Designing a nanobody against a PTS EIIA type-4 domain

A binder at this site has to cover oily side chains, such as the target's F13, F32 and L49, without stranding the polar groups around them, including Q45, E35 and the strand backbone at S33. Burying a nonpolar surface pays, while burying an unpaired polar group costs. The target is a bacterial PTS EIIA type-4 domain-containing protein, and the binder is a 113-residue nanobody, numbered sequentially rather than by an antibody scheme.

Target: MTGIVICHKSLAFDLIETASTILGHKEDLHGFSNEKITTEEAVTQIKSLIKTIGDPENVVFMVDLQGGNCWTIAKILTRSHSGYFVLSGVNLPMIFSFLTKKNQLSALDLIHTIEKDAHRGILLEP

Starting nanobody: QVQLVESGGGLVQPGRSLRLSCAASGYSISFFTMAWYRQAPGKQRELVASISTSGSTDYADSVKGRFTISRDNGKNTVYLQMNSLKPEDTAVYYCNVINFRYWGQGTQVTVSS

Predicted starting complex, target first:
Amino acid sequence: MTGIVICHKSLAFDLIETASTILGHKEDLHGFSNEKITTEEAVTQIKSLIKTIGDPENVVFMVDLQGGNCWTIAKILTRSHSGYFVLSGVNLPMIFSFLTKKNQLSALDLIHTIEKDAHRGILLEP
Amino acid sequence: QVQLVESGGGLVQPGRSLRLSCAASGYSISFFTMAWYRQAPGKQRELVASISTSGSTDYADSVKGRFTISRDNGKNTVYLQMNSLKPEDTAVYYCNVINFRYWGQGTQVTVSS
Repeated sequence: MTGIVICHKSLAFDLIETASTILGHKEDLHGFSNEKITTEEAVTQIKSLIKTIGDPENVVFMVDLQGGNCWTIAKILTRSHSGYFVLSGVNLPMIFSFLTKKNQLSALDLIHTIEKDAHRGILLEP
Repeated sequence: QVQLVESGGGLVQPGRSLRLSCAASGYSISFFTMAWYRQAPGKQRELVASISTSGSTDYADSVKGRFTISRDNGKNTVYLQMNSLKPEDTAVYYCNVINFRYWGQGTQVTVSS
């Protein structure tokens, strides 16, 4: 499974850097910023990256905001390939789950697990 | 794997020119917006110049008129022509794929008397 984090500004890179500092790796995880780029150009560049990394059968896009531009870019990509998935509301628990479990689970089990773990990482206290 | 290798740095006197090269491997640059960044000691990395897939360019104000970014898709290489160099241009120069922020190892440029 390949993960692509698509966010506004530097957010994707800061999330990935934070996760890799804590976990010691960022294998199969890529960041993308929609800054100063059209939706059409962003889709083209992400398709080109996917081909460059070996045209993986399964990709999960982890985006900042449902309904935002990053989400729109990801949704366009999923229309062209049944093995591509979108998760919105990306957070550190989601990325940690991807990095720790991507080699343990099938593609379908992984995407459901990382969605669940993203929610489990949000707790109201006390 | 995507790799970017910068070259052409060196020590030069103020007012001289250098041409930096960025050789890409593992992918074709023709599909990506390419950029040059620089980082002086103790400072943050800053964007110097970018070039789109269609050839449109953008420059930081501090280098506008002195630096020219270009691409040769046939050689899979991006260039930075740096004219009228100043001591303030002293930095490690990095090329990257701007929206993905893949980085090379950098090439040192030192402008000093």

All structures and changes in binding here are computed, not measured. Each candidate is made from, and compared with, the template, meaning the best design so far. Edits always name binder residues.

1. Can I order N99Y with Y102F without worrying about predicted binding? In CDR3, N99 rests on the target's F32, pairs backbones with S33, and hydrogen-bonds to the backbone of S33 and E35. Y102 hydrogen-bonds to the target's H30 and lies against L49. Result: No, predicted binding drops sharply. The candidate has no reliable placement. Losing the asparagine amide, the tyrosine hydroxyl or both may be responsible.

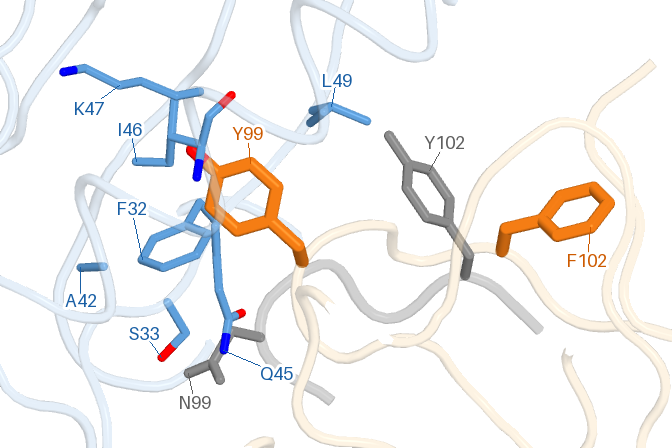
N99Y and Y102F are laid onto the template's pose near target F32, S33 and L49, with old side chains gray, new ones orange and target residues blue. Only one of the repeated predictions is pictured each time, with dashes for its possible hydrogen bonds; the text follows the consensus of the predictions, so the two can differ.

2. Does F31W with F32N give better predicted affinity than the template has? Both CDR1 rings lean on the target's helical S48, and the binder's F32 also meets Q45. Result: No, predicted affinity is poorer. The binding position becomes uncertain. One edit adds bulk and the other trades a ring for a small polar group, so either could spoil the fit.

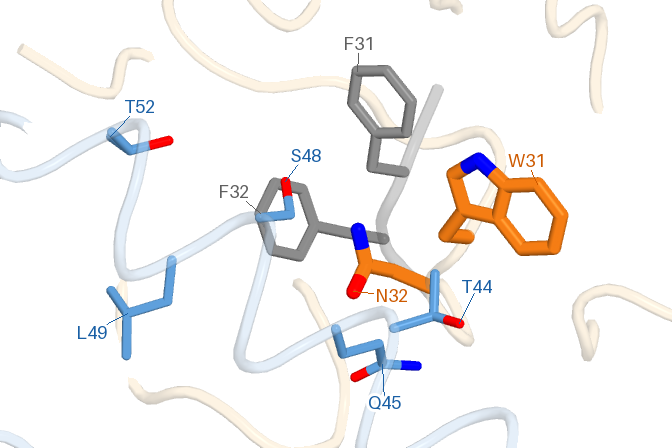
F31W and F32N are shown with target Q45, S48 and L49.

3. What is the impact of Y27L with Y102D on predicted binding strength? Y27, in CDR1, sits against the target's T52, while Y102 meets H30 and L49. Result: Predicted strength decreases greatly. No dependable pose emerges. A carboxylate beside the oily L49 is a plausible cause, though the leucine may contribute.

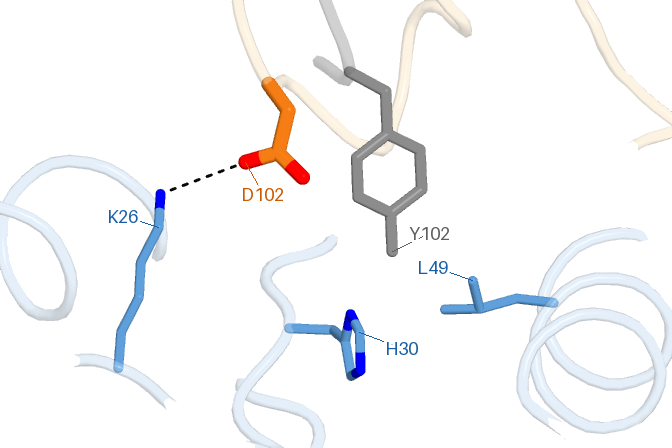
Y102D is shown with target K26, H30 and L49.

4. What does Y27I do to the modelled interaction? The tyrosine's partner is T52, on the target's helix. Result: It tightens the modelled interaction, and this candidate becomes the template. I27 still touches T52. Elsewhere, N99 gains contact with the target's I37, and R101 forms a salt bridge with E35. The compact, branched side chain may let the whole nanobody seat better.

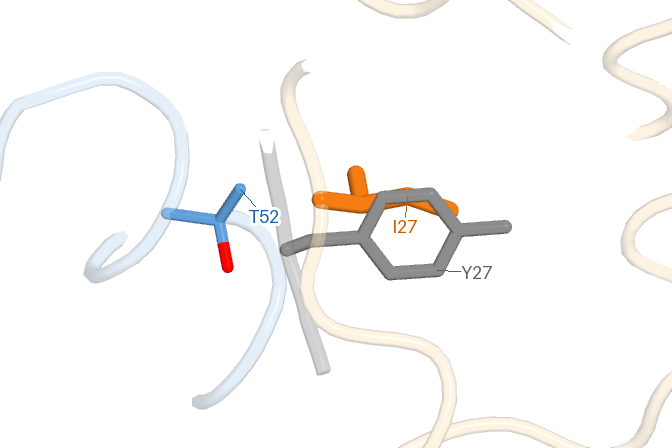
Y27I is shown with target T52.

5. Does N99I with Y102F disrupt the predicted association? N99 now touches the target's F32 and I37 while keeping its hydrogen bonds, and Y102 meets H30 and L49. Result: Yes, predicted association is severely disrupted. The model cannot place the binder with confidence. Isoleucine has no side-chain group to offer the target's backbone, but Y102F is again present, so the blame cannot be divided.

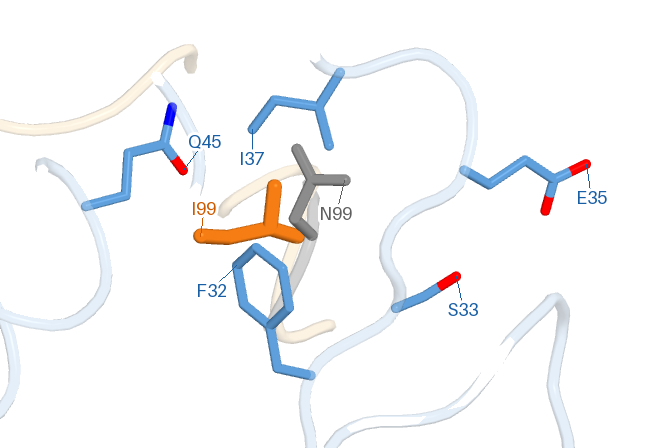
N99I is laid onto the template's pose beside target F32, S33, E35 and I37.

6. Is the R101K variant predicted to bind more tightly than the template? R101, in CDR3, lies against the target's S10 and F13, hydrogen-bonds to S10 and forms the salt bridge with E35. Result: No, predicted binding is much weaker. No trustworthy pose remains. Since lysine keeps the charge, arginine's flat guanidinium group, able to cover a surface and donate several hydrogen bonds, probably matters.

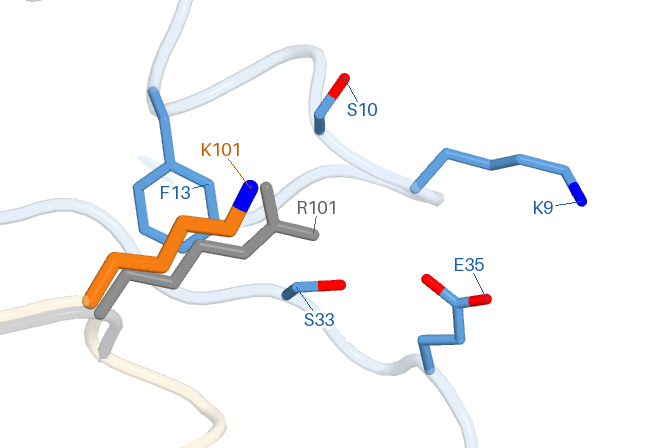
R101K is shown with target S10, F13 and E35.

7. Can I order F32Y with N99E and expect binding to hold? The binder's F32 now rests on the target's S48 and L49, and N99 bonds to the backbone at S33 and E35. Result: No, predicted binding falls steeply. The pose is unresolved. Glutamate cannot donate side-chain hydrogen bonds and may be repelled by E35, while the added hydroxyl at 32 could also interfere.

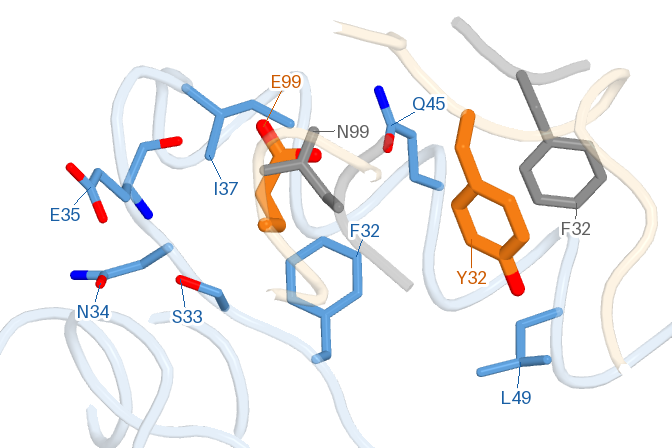
N99E and F32Y are shown with target S33, E35, Q45 and L49.

8. Does Y102V give better predicted affinity than the template has? The tyrosine spans the target's H30 and L49. Result: No, predicted affinity is poorer. V102 makes no lasting contact, and the binder's F32 also loses L49. Valine is probably too short to help cover that leucine.

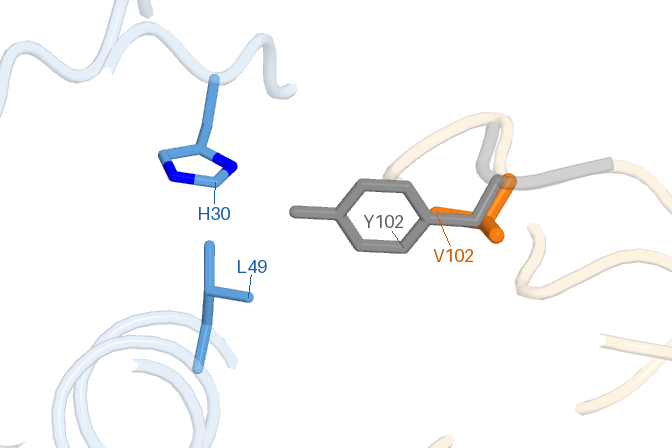
Y102V is shown with target H30 and L49.

9. What is the impact of F100W with R101S on predicted binding strength? F100, in CDR3, nestles among the target's F32, Q45, I46 and L49, while R101 engages S10, F13 and E35. Result: Predicted strength decreases greatly. The binder finds no convincing position. Serine gives up arginine's reach and charge, which may be explanation enough, so tryptophan's own effect is unknown.

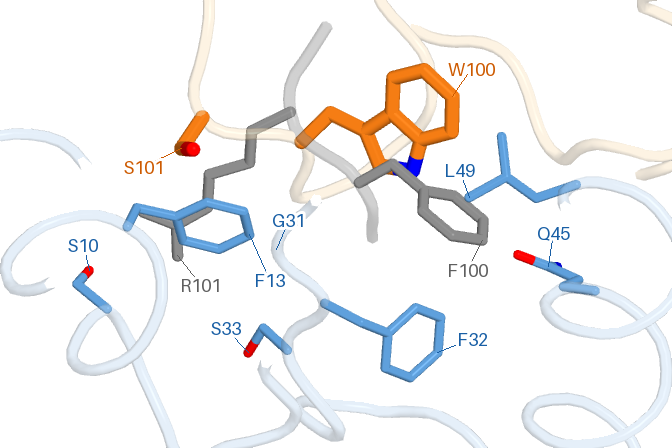
F100W and R101S are laid onto the template's pose near target S10, F13, F32 and L49.

10. What does I27Y with S30A do to the modelled interaction? I27 touches the target's T52, and S30, also in CDR1, has no consistent partner. Result: It loosens the modelled interaction. Y27 still meets T52, A30 remains unengaged, and the binder's T33 gains a hydrogen bond to Q45. The contacts do not explain the decline, though it agrees with the earlier preference for isoleucine.

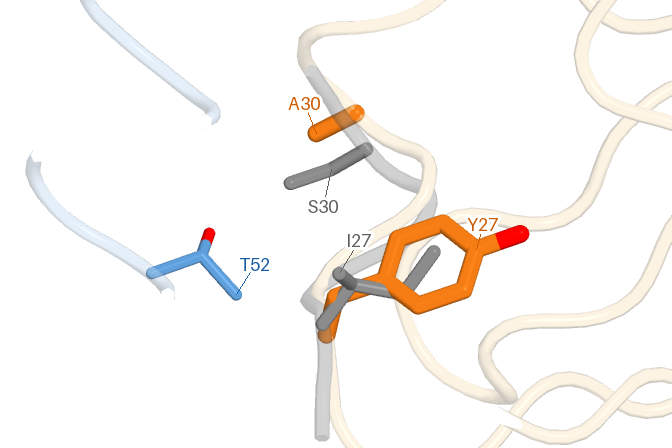
I27Y and S30A are shown with target T52.

11. Does F31L with I98R disrupt the predicted association? F31 leans on the target's S48, while I98, in CDR3, has no steady partner. Result: No, predicted association is strongly promoted, and both edits enter the template. L31 keeps S48, R98 hydrogen-bonds to the backbone of the target's K36, and the binder's T33 bonds to Q45. Arginine's reach and leucine's smaller size may both help, but neither is tested alone.

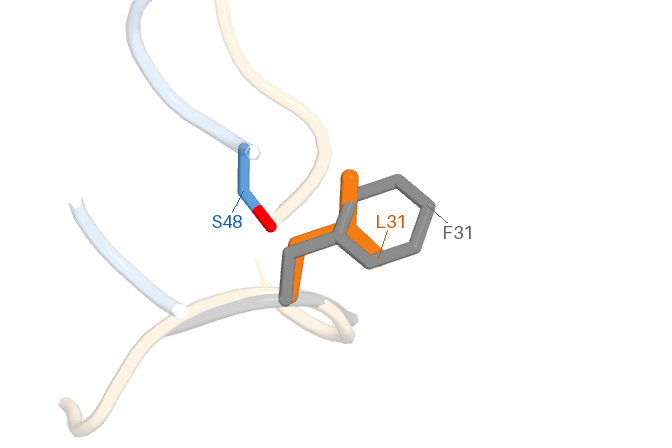
F31L is shown with target S48.

12. Is the variant with I27Y and L31F predicted to bind more tightly than the template? I27 and L31 touch the target's T52 and S48, respectively. Result: No, predicted binding is weaker. The restored rings keep those partners, and the binder's F32 gains Q45, so the contacts offer no clear cause. With R98 still present, the loss suggests that at least one of these positions prefers an aliphatic side chain.

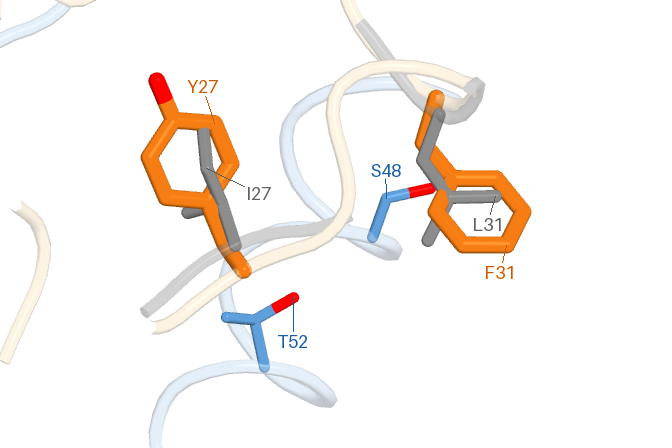
L31F and I27Y are shown with target S48 and T52.

13. Can I order R98Q with F100S without worrying about predicted binding? R98 bonds to the target's K36 backbone, and F100 sits among F32, Q45, I46 and L49. Result: No, binding likely drops in this prediction. Q98 has no persistent contact, and S100 only grazes the target's F13, G31, F32 and L49. A lost hydrogen bond and a vacated hydrophobic patch could each be costly.

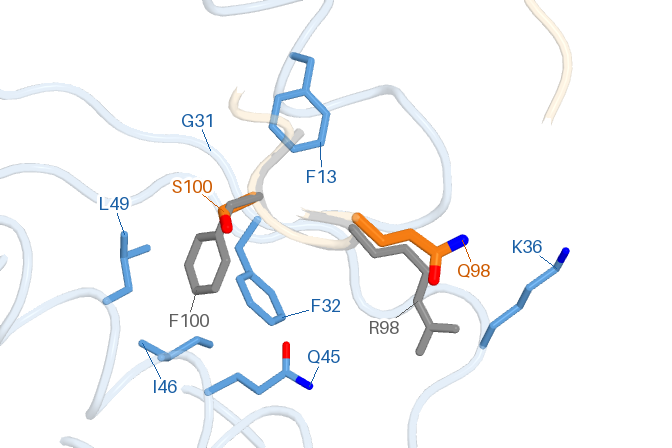
F100S and R98Q are shown with target F32, K36, I46 and L49.

14. Does Y102R give better predicted affinity than the template has? Y102 hydrogen-bonds to the target's H30 and covers part of L49. Result: No, predicted affinity is poorer. R102 keeps a hydrogen bond to H30 but loses L49. As with valine, the decline accompanies loss of the leucine contact, and the polar link apparently cannot compensate.

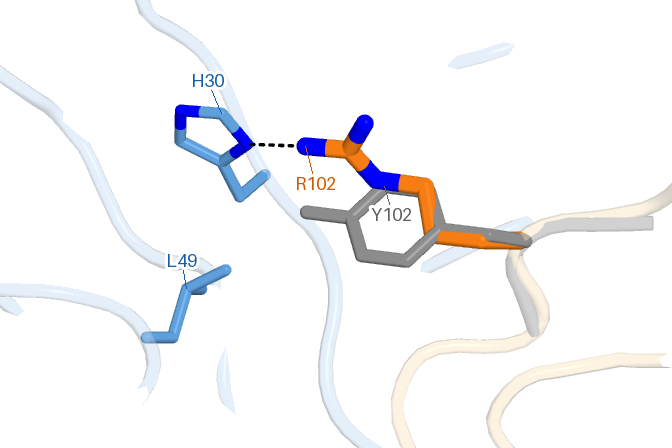
Y102R is shown with target H30 and L49.

15. What is the impact of T53A with R101H on predicted binding strength? T53, in CDR2, brushes the target's E41 and Q45, while R101 engages S10, F13 and E35. Result: Predicted strength decreases. A53 falls out of contact, and H101 retains only F13. Histidine, shorter and mostly neutral, probably cannot replace arginine's polar bonds, though T53A may add to the loss.

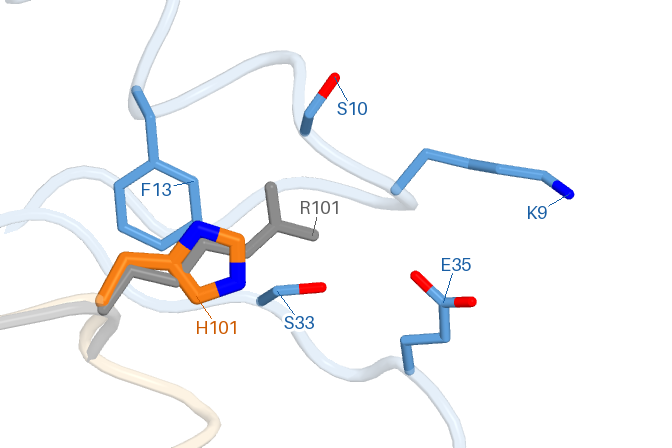
R101H is shown with target S10, F13 and E35.

16. What does G26A with F32W do to the modelled interaction? G26, in CDR1, just reaches the target's T52, and the binder's F32 rests on S48 and L49. Result: It loosens the modelled interaction greatly. A26 still skims T52, and W32 keeps both partners and adds a hydrogen bond to S48, but I27 loses T52. The larger ring or the loss of glycine's flexibility may displace the loop.

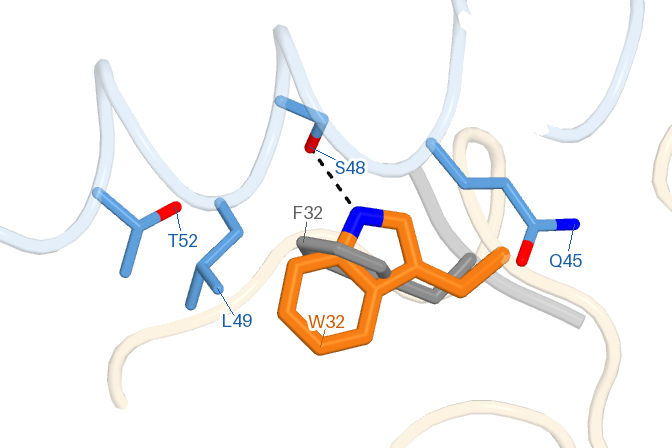
F32W is shown with target Q45, S48, L49 and T52.

17. Does T53S with N99S disrupt the predicted association? T53 lightly touches the target's E41 and Q45. N99 contacts F32 and I37 and bonds to the backbone at S33 and E35. Result: Yes, predicted association is severely disrupted. No credible placement is found. Serine may be too short to reproduce asparagine's bonds, although T53S cannot be excluded as a cause.

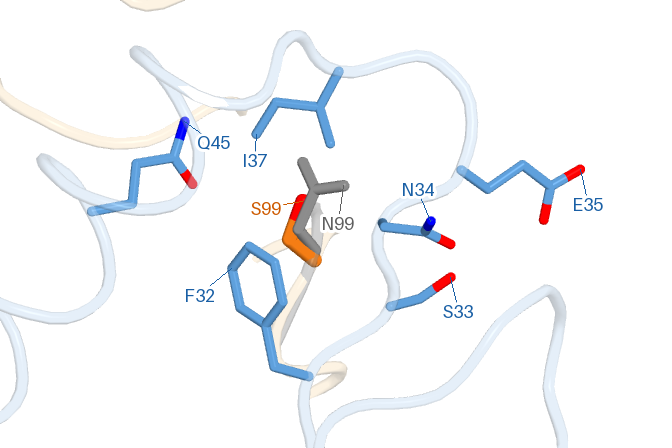
N99S is shown with target F32, S33, E35 and I37.

18. Is the variant with S56D and Y102L predicted to bind more tightly than the template? S56, in CDR2, has no regular partner, and Y102 meets the target's H30 and L49. Result: Yes, predicted binding is tighter, and both edits are kept. D56 makes no steady contact, L102 gives up H30 and only brushes L49, and the binder's F32 gains Q45. Leucine may reach where valine cannot while letting CDR1 settle, but the contacts leave the gain largely unexplained, and neither edit can claim it alone.

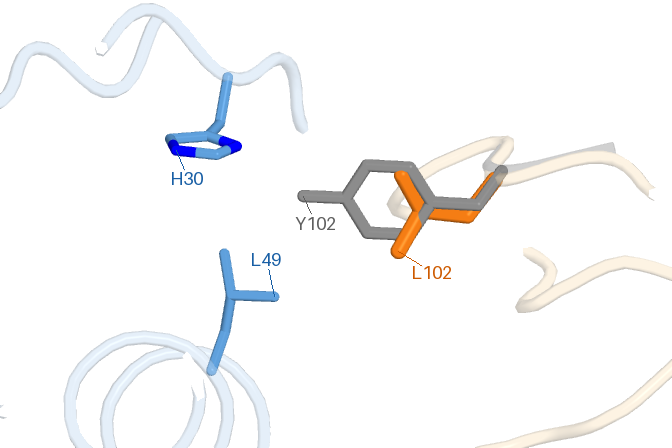
Y102L is shown with target H30 and L49.

This last candidate is the best overall. It carries Y27I, F31L, S56D, I98R and Y102L, has a confidently modelled interface, and is predicted to bind far better than the start.

Final nanobody: QVQLVESGGGLVQPGRSLRLSCAASGISISLFTMAWYRQAPGKQRELVASISTSGDTDYADSVKGRFTISRDNGKNTVYLQMNSLKPEDTAVYYCNVRNFRLWGQGTQVTVSS

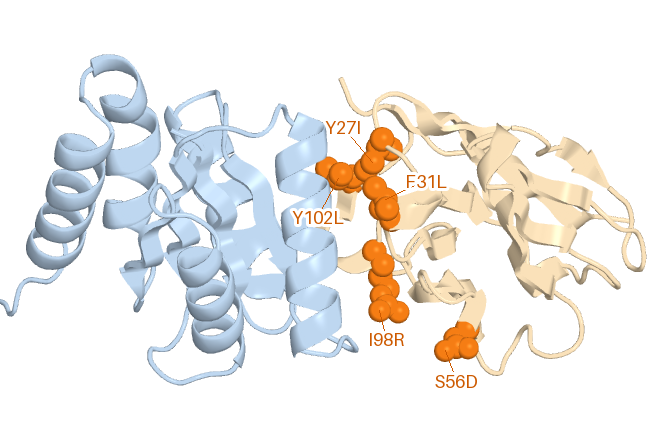
The final complex has the target in pale blue, the binder in pale orange, and side chains that differ from the start as orange spheres.

What does this target want? The predictions favor a CDR3 that joins polar bonds to a hydrophobic center. The binder's R98 reaches the K36 backbone, N99 bonds to the backbone at S33 and E35, F100 covers the target's F32, Q45, I46 and L49, and R101 engages S10 and F13. R101's salt bridge to E35 is absent from the final model, yet even lysine is a poor substitute in the predictions. Every candidate that replaces N99 or F100 also fares worse, though always with a second edit.

Along the target's helix, the predictions favor aliphatic I27 against T52, L31 against S48, and phenylalanine at 32 against Q45, S48 and L49. The binder's T33 and T53 add hydrogen bonds to Q45 and E41. At 102, leucine alongside D56 fares best, and the bond to H30 appears dispensable. The predictions argue against valine or a charge at 102, tyrosine at 27, replacing R101, and extra bulk in CDR1 even when it brings a new hydrogen bond.